Substitutions in a minibinder against RecX

The target is the regulatory protein RecX from Eubacteriales, possibly a single domain of it.

Target sequence: MMRRARDVQSPDLRTLSREELEEVYRKTLDLAAKLLSYRALSASALREKLIDKGCAEEAADYALAYLQEHGFQDDRKYAESTVRSYTRRGYGTLRIRQELRRRGIERDDADAVMEDCEPDLDAMLALLDKRLHGDLSDRKEVNKAVAALQRRGFLWEDIRRALNEYGASIDADFD

Starting binder sequence: PSAEEQLEGFIQIFELYFGVNAKEMRKYIEYLNELGKSAEEKAELISKKYGMPEPFKNRLEEILKKME

The two are predicted to dock like this:
């Protein structure tokens, strides 16, 4: 199997004149900016795309360093945005960590952004109410609701807290 | 994607991941349009206002030229 980027391999920049080398770096940086203008990318993902498009590794590393110095590529900010987006969509800690890993975010950055992440209690309560309609008496239906929250990546201790809060709200309404 | 969609995508990426205020940026672009600025002039003014390095300014200019 052959792809155009793999057939080029890593172009040997040592054979280029100064003017040719400057042009390679400029074109690589222009391509990187174009790729980022379509979607945010982690450093590792952007590097992979540049190499797949035929850029030399040295040119890809130059482009990444340039963008990072100017604040236009930052894995910490990308991870923070990812956490906010997935939390808003009703996902829990385990699912969010999985997505950060899939996007190529290093463990240190993922750990840092997750340290202050609180599970979204309102999202859990909304799912519980949607499935249970204020009725905690049917054990099978409660178990199904718990499984749904687990599939969204919530930890059991957080689900248990949400169940307690949901039960308390039902009891207060009856009074 | 249309030039308008490319501009919106450009703005949204900068708001979401790079700290650009998209609402203010859209208003500024419309202001520059009302002043009759060329795509080149708009890209230069926008890039200076938001601190864009030259590769992003060049990309923005390309998009804006398609909208002229």
């Amino acid at each position: 199997m052959m792809r155009r980027a793999r057939d080029v391999q890593s172009p040997d920049l040592r054979t280029l004149s100064r003017e040719e080398l400057e042009e390679v770096y400029r074109k690589t940086l222009d391509l990187a900016a174009k790729l980022l203008s379509y979607r945010a990318l982690s450093a590792s993902a952007l590097r992979e795309k540049l190499i797949d498009k035929g850029c030399a590794e040295e040119a890809a590393d130059y482009a990444l360093a340039y963008l990072q110095e100017h604040g236009f590529q930052d894995d910490r900010k990308y991870a923070e945005s990812t956490v906010r987006s997935y939390t808003r969509r009703g996902y829990g800690t385990l699912r969010i960590r999985q997505e950060l890993r899939r996007r190529g975010i290093e463990r240190d950055d993922a750990d840092a952004v997750m340290e202050d992440c609180e599970p979204d209690l309102d999202a859990m309560l909304a799912l519980l109410d949607k499935r249970l309609h204020g009725d905690l008496s049917d054990r099978k239906e409660v178990n199904k609701a718990v499984a749904a929250l687990q599939r969204r990546g919530f930890l059991w201790e957080d689900i248990r807290r949400a169940l307690n809060e949901y039960g308390a709200s039902i009891d207060a309404d009856f009074d | 994607p249309s030039a308008e969609e490319q501009l919106e995508g450009f703005i949204q990426i900068f708001e979401l991941y790079f700290g650009v205020n998209a609402k203010e940026m859209r208003k500024y672009i419309e202001y520059l349009n009302e002043l009759g600025k060329s795509a080149e002039e708009k890209a230069e003014l926008i890039s200076k206002k938001y601190g864009m390095p030259e590769p992003f300014k060049n990309r923005l200019e390309e998009i804006l030229k398609k909208m002229e």

Every structure and every effect on binding described here is a computed prediction, not a measurement.

Binder Pro55, in helix 4, rests against target Leu29. How does a candidate with P55Y compare with the parent sequence, the best design so far?

Result: Predicted binding is weaker, and the candidate cannot be placed reliably on the target. A compact proline may fit beside Leu29 where a bulky tyrosine does not. Pro55 stays.

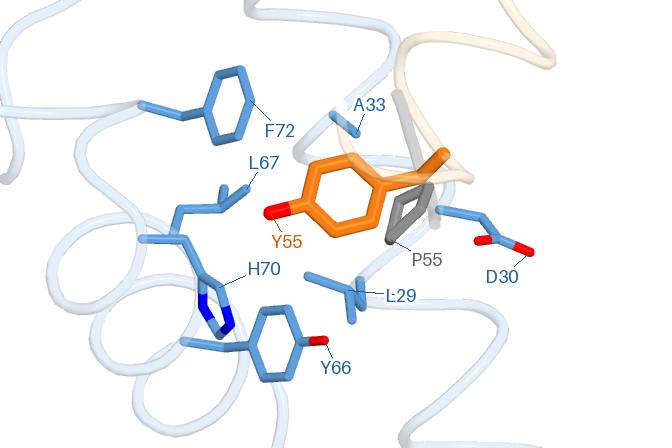
P55Y near target Leu29, Ala33 and Tyr66, with the old side chain gray, the new one orange and target residues blue. These views use one predicted model apiece and draw its polar contacts as dashes; a bond that most other predictions lack is treated as absent in the text.

Binder Tyr17, in helix 1, only grazes target Ala40, Lys77 and Tyr78. What follows from Y17V?

Result: The substitution is predicted to be damaging and is dropped. No dependable binding position emerges. The tyrosine's light contacts do not explain this, though β-branched valine is a modest helix former with little reach.

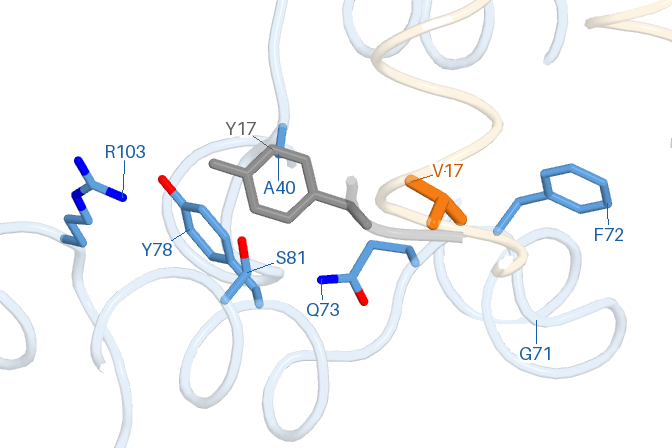
Y17V laid onto the parent's pose, near target Ala40, Phe72 and Tyr78.

Binder Phe18, in helix 1, lies against target Phe72. What does F18Y do?

Result: It is predicted to be tolerated, with no clear gain, so Phe18 remains. The tyrosine keeps the Phe72 contact, touches target Gly71 and hydrogen-bonds to its backbone. The new bond may only repay the cost of taking a hydroxyl out of water.

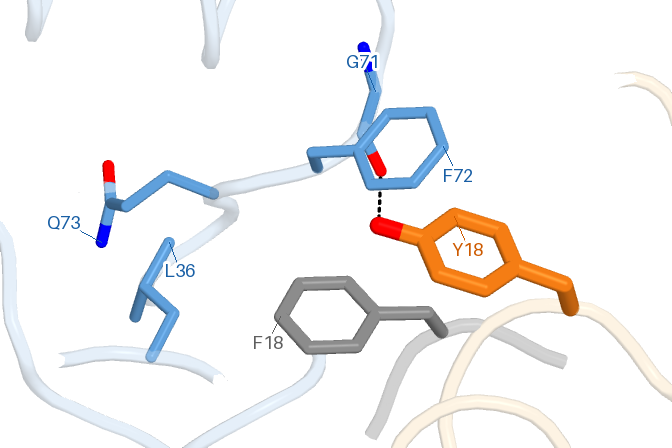
F18Y beside target Gly71 and Phe72.

Binder Glu54, in helix 4, brushes target Tyr66. What happens when E54R reverses its charge?

Result: Predicted binding is about the same, and the parent sequence stands. The arginine ends up near the positive charge of target Arg26, but any repulsion may be softened by surrounding water.

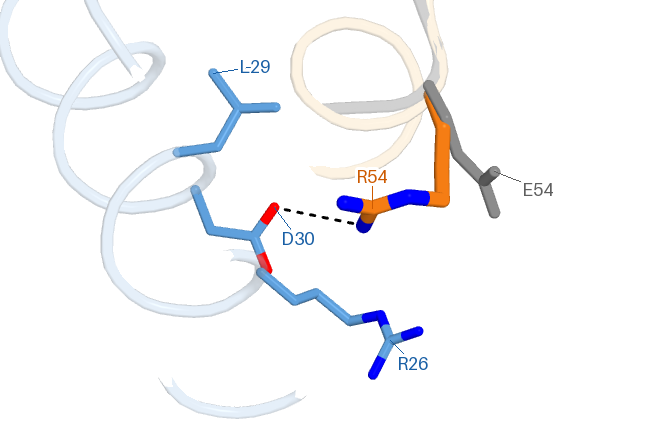
E54R near target Arg26, Leu29 and Asp30.

How does Y17D fare, putting an acid where binder Tyr17 skims target Ala40, Lys77 and Tyr78?

Result: The candidate is inferior by the score, and its placement is uncertain. Aspartate, like valine, is much shorter than tyrosine, which hints that size or the ring matters here. Tyr17 is retained.

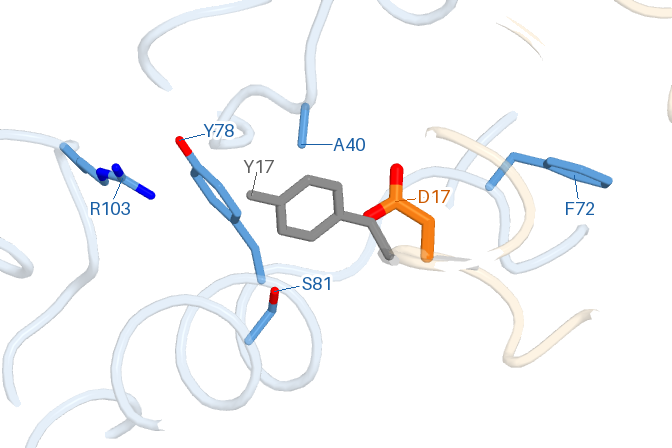
Y17D laid onto the parent's pose, near target Ala40, Phe72 and Tyr78.

Binder Arg59, in helix 4, lies along target Lys34 and hydrogen-bonds to target Ser37. What is the effect of R59Y?

Result: The candidate is roughly level by the score and is not adopted. Its position on the target is unreliable, so the tie is weak evidence that tyrosine can do the arginine's job.

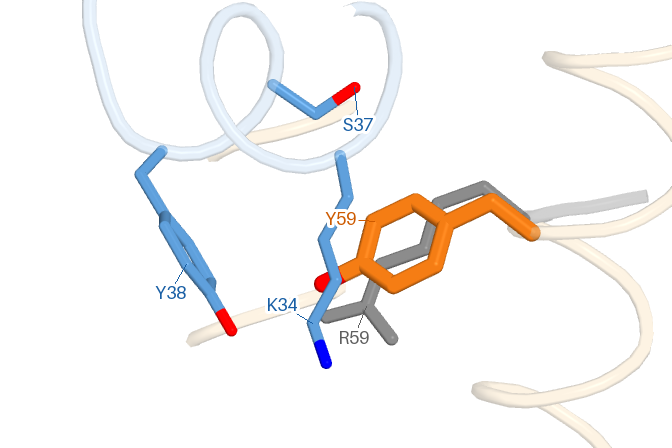
R59Y near target Lys34, Ser37 and Tyr38.

R59K keeps the positive charge at the same binder position, next to target Lys34 and Ser37. How does it compare?

Result: Predicted binding is weaker, with no trustworthy arrangement of the complex, and Arg59 stays. Since uncharged tyrosine ties and lysine does not, charge alone seems not to be the point. A broad, flat group that can hydrogen-bond may matter more.

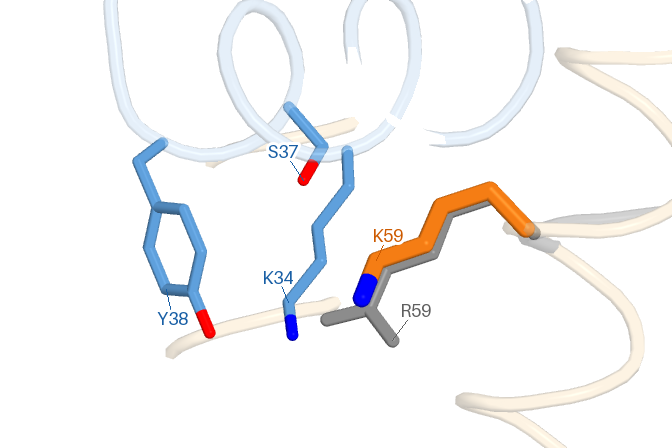
R59K near target Lys34, Ser37 and Tyr38.

What does F18L do to the binder, replacing the ring that meets target Phe72 with an aliphatic side chain?

Result: Predicted binding is much stronger, and this candidate becomes the parent sequence. Leu18 touches the same Phe72, so the contacts alone do not explain the gain. A smaller nonpolar side chain may let helix 1 settle better than either phenylalanine or tyrosine allows.

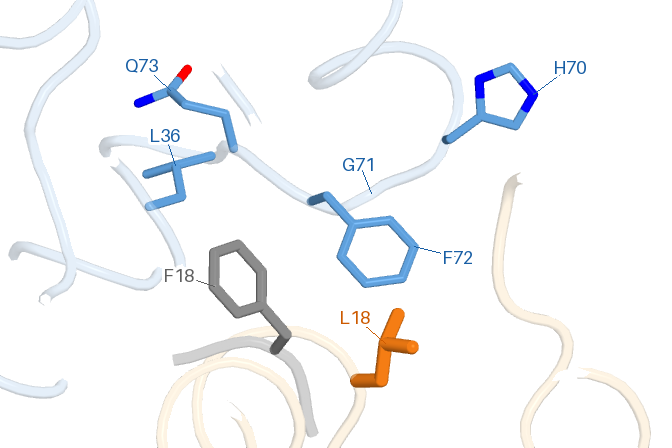
F18L near target Leu36, Gly71 and Phe72.

In this parent's helix 1, Ile13 contacts target Leu36 and Ala40, and Leu16 contacts target Tyr78. How do I13Q and L16Y perform together?

Result: The pair is predicted to be advantageous, and both are carried forward. Gln13 lies along target Ser37, Tyr38 and Arg39. Tyr16 meets target Ala40, Lys77 and Ser81, with a backbone hydrogen bond to Lys77. Binder Tyr17 leaves target Gln73, now contacting target Leu36 and hydrogen-bonding to its backbone, while binder Pro1 and Gln6 lose their hold on Tyr38. Polar groups plausibly suit this partly polar surface, but neither substitution can be credited alone.

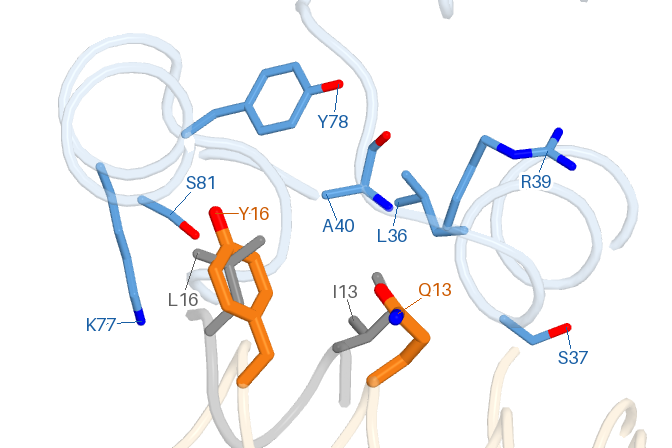
I13Q and L16Y among target Ser37, Arg39, Ala40, Lys77 and Ser81.

Binder Gln6, in helix 1, makes only glancing contact with target Tyr38. Binder Tyr17 sits against target Leu36, Ala40 and Phe72, hydrogen-bonds to the Leu36 backbone and has a backbone hydrogen bond to target Lys77. What comes of Q6L with Y17V?

Result: The candidate is far inferior by the score and is discarded. Leu6 remains marginal, and Val17 keeps Phe72 and the Lys77 bond but loses Leu36 and Ala40. Binder Gln13 and Arg59 lose interactions with Tyr38, and binder Tyr16 loses its bond to Lys77. Valine's short reach is the likelier cause, given its earlier showing alone, though Q6L may contribute.

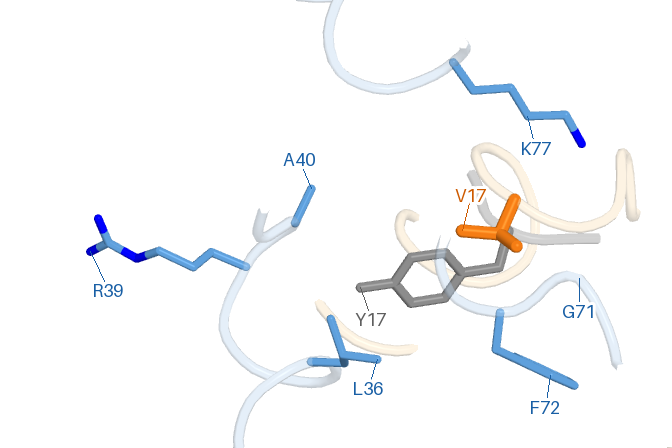
Y17V near target Leu36, Ala40, Phe72 and Lys77.

Binder Phe14, in helix 1, also leans on target Phe72. What is the outcome of F14M?

Result: The candidate is superior by the score and becomes the parent sequence. Met14 keeps the Phe72 contact. Its flexible, nonpolar chain may adapt to that ring better than a rigid phenylalanine does, although the contact itself reveals no reason.

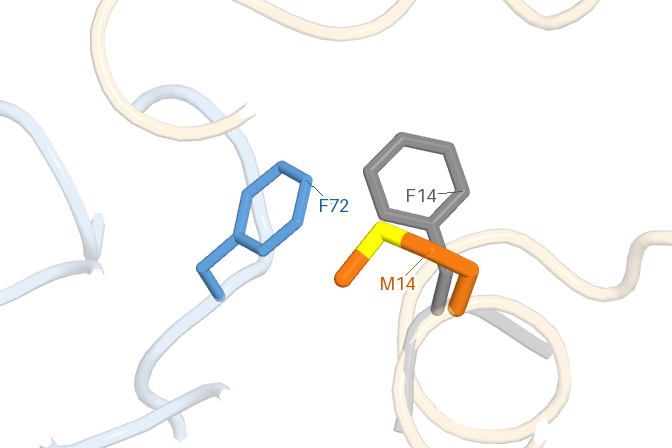
F14M beside target Phe72.

Binder Gly9, in helix 1, scarcely meets target Ser37. Binder Tyr17 now hydrogen-bonds to the backbone of target Leu36 and Arg39 while touching Leu36, Ala40 and Phe72. What do G9A and Y17H do together?

Result: Predicted binding is much weaker, and neither is kept. Ala9 has no lasting target contact, and His17 merely grazes target Gly71 and Phe72. Histidine is probably too short to reach the backbone as tyrosine does, but the alanine's share is unknown.

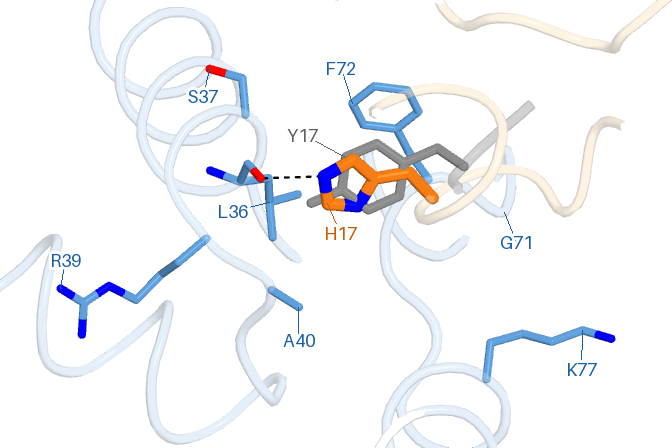
Y17H near target Leu36, Arg39, Gly71 and Phe72.

Binder Gln13 runs along target Ser37, Tyr38 and Arg39. How does Q13N, shorter by one methylene, compare?

Result: It is predicted to be damaging, so Gln13 stays. Asn13 hydrogen-bonds to the Ser37 backbone but gives up the broader contact, and binder Tyr17 loses its Arg39 bond and its contact with target Ala40. Glutamine's length seems to help seat its neighbor as well as itself.

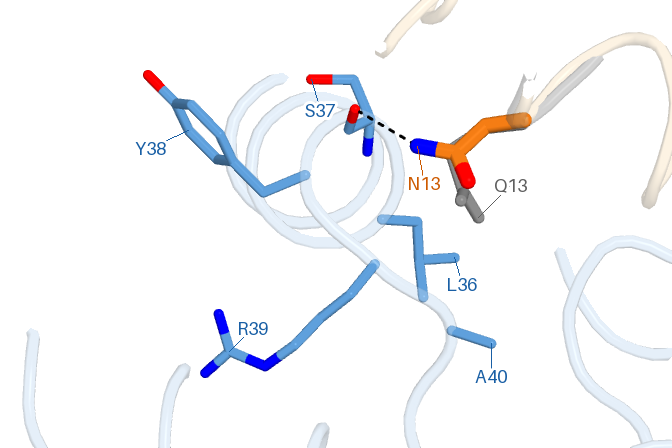
Q13N near target Ser37, Tyr38 and Arg39.

Binder Glu54 is still only lightly in touch with target Tyr66. What does E54Y bring?

Result: This candidate is far inferior by the score, has no reliable placement and is set aside. So faint a contact does not account for the drop. Arginine was tolerated in an earlier parent, so this position may prefer a flexible, water-loving side chain to a ring.

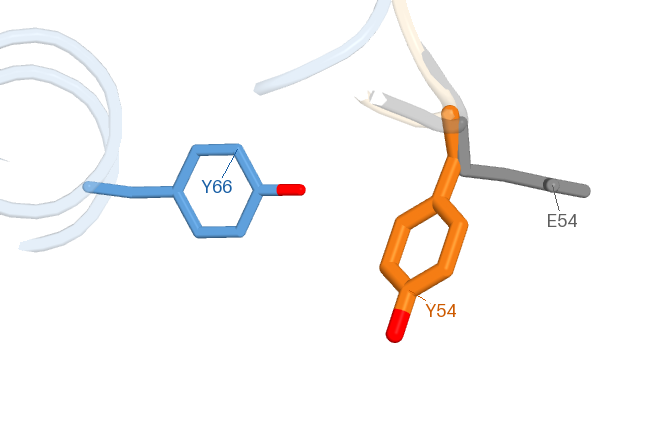
E54Y laid onto the parent's pose, beside target Tyr66.

Binder Phe56, in helix 4, nestles among target Ala33, Leu36, Leu67 and Phe72. What is the effect of F56L?

Result: Predicted binding is weaker, and Phe56 is retained. Leu56 reaches Ala33 and Phe72 but neither target leucine. Binder Tyr16 also loses target Ser81, and binder Tyr17 loses target Ala40 and its bond to target Arg39. Leucine probably underfills this hydrophobic site, so the exchange that helps at position 18 does not transfer.

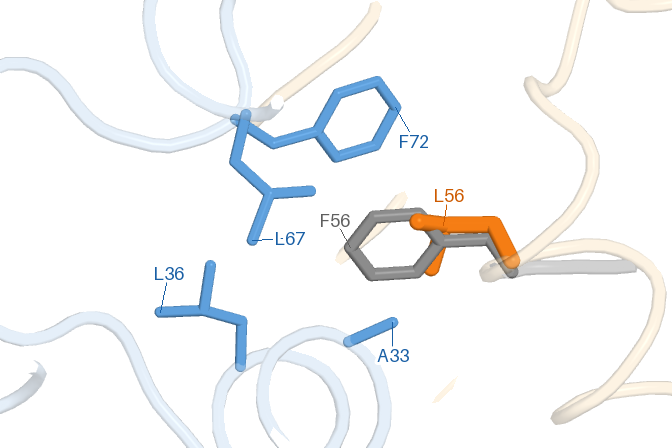
F56L among target Ala33, Leu36, Leu67 and Phe72.

Binder Phe10, in helix 1, now just brushes target Ser37, while binder Tyr17 bonds to the backbone of target Leu36 and Arg39 and touches Leu36, Ala40 and Phe72. How do F10L and Y17F fare together?

Result: The pair is predicted to be damaging and is dropped. Leu10 sits more firmly on Ser37 and binder Pro55 gains target Ala33, but binder Gln13 loses target Tyr38. Phe17 keeps Ala40 and Phe72 while losing Leu36 and the hydrogen bonds. This suggests that the tyrosine hydroxyl matters, although F10L is not separated from it.

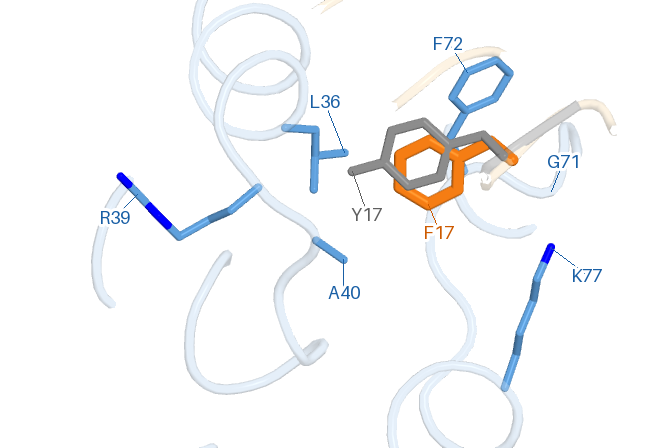
Y17F near target Leu36, Arg39, Ala40 and Phe72.

Binder Asn58, in helix 4, hydrogen-bonds to target Asp30, and binder Tyr17 spans target Leu36, Arg39, Ala40 and Phe72. What happens with Y17A and N58G?

Result: Predicted binding is much weaker, and the parent sequence stands. Ala17 keeps only Phe72, and Gly58 makes no persistent contact. Binder Gln13 trades target Tyr38 for Leu36, binder Tyr16 trades target Ser81 for a bond to the target Tyr78 backbone, and binder Phe56 loses Leu36. Either substitution could be responsible, since each removes hydrogen bonding, and glycine also tends to loosen a helix.

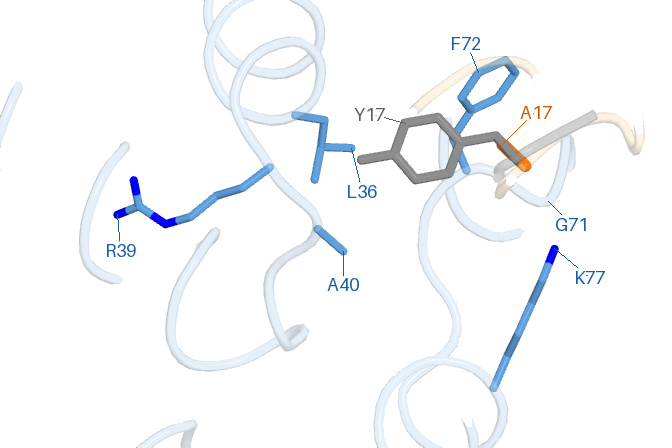
Y17A near target Leu36, Arg39, Ala40 and Phe72.

Binder Glu62, in helix 4, lies at the fringe of target Lys34. What does E62R do?

Result: It is predicted to be severely damaging, and Glu62 stays. Arg62 finds no stable target contact. The glutamate may offset the nearby positive charges of Lys34 and binder Arg59, whereas arginine would add to them.

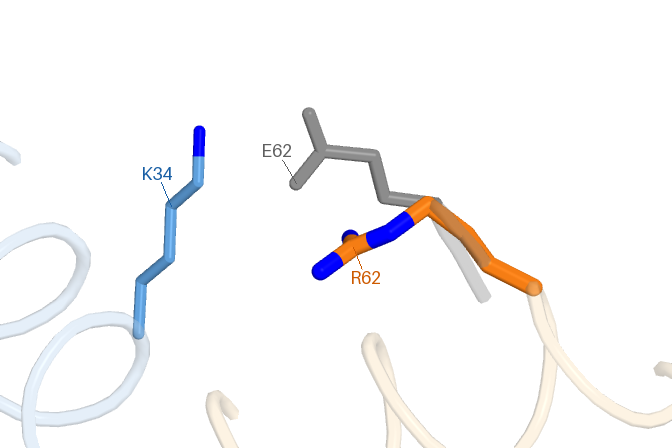
E62R near target Lys34.

The best design overall carries I13Q, F14M, L16Y and F18L. Its predicted binding is much stronger than that of the starting binder, and its interface is modelled with confidence.

Final binder sequence: PSAEEQLEGFIQQMEYYLGVNAKEMRKYIEYLNELGKSAEEKAELISKKYGMPEPFKNRLEEILKKME

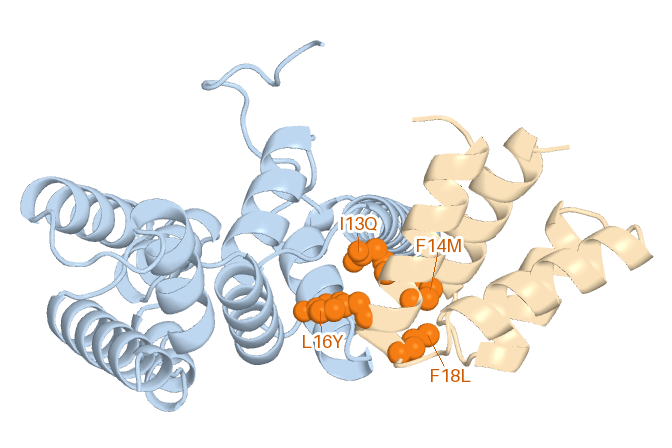
The final complex, with the target pale blue, the binder pale orange and the side chains that differ from the start as orange spheres.

The predictions favor a binder that surrounds target Phe72 with nonpolar side chains of the right shape. Methionine at binder position 14 and leucine at 18 each do better than phenylalanine, while position 56 prefers phenylalanine to leucine for reaching target Leu36 and Leu67. Binder Pro53, in a loop and untested, adds contact with target Tyr66, His70 and Phe72, and Pro55 fits against target Leu29 and Tyr66.

Along target residues 36 to 40, the predictions favor long side chains with polar ends. These are binder Tyr17, which bonds to the target backbone, and binder Gln13, adopted together with the Tyr16 that extends to target Lys77 and Ser81. On helix 4, binder Arg59 bonds to target Ser37 and Tyr38, and binder Asn58 to target Asp30, though Asn58 is never changed alone.

The changes to avoid, by these predictions, are shortening binder positions 13, 17 or 56, placing tyrosine at 54 or 55, putting lysine at 59, and turning Glu62 positive beside target Lys34.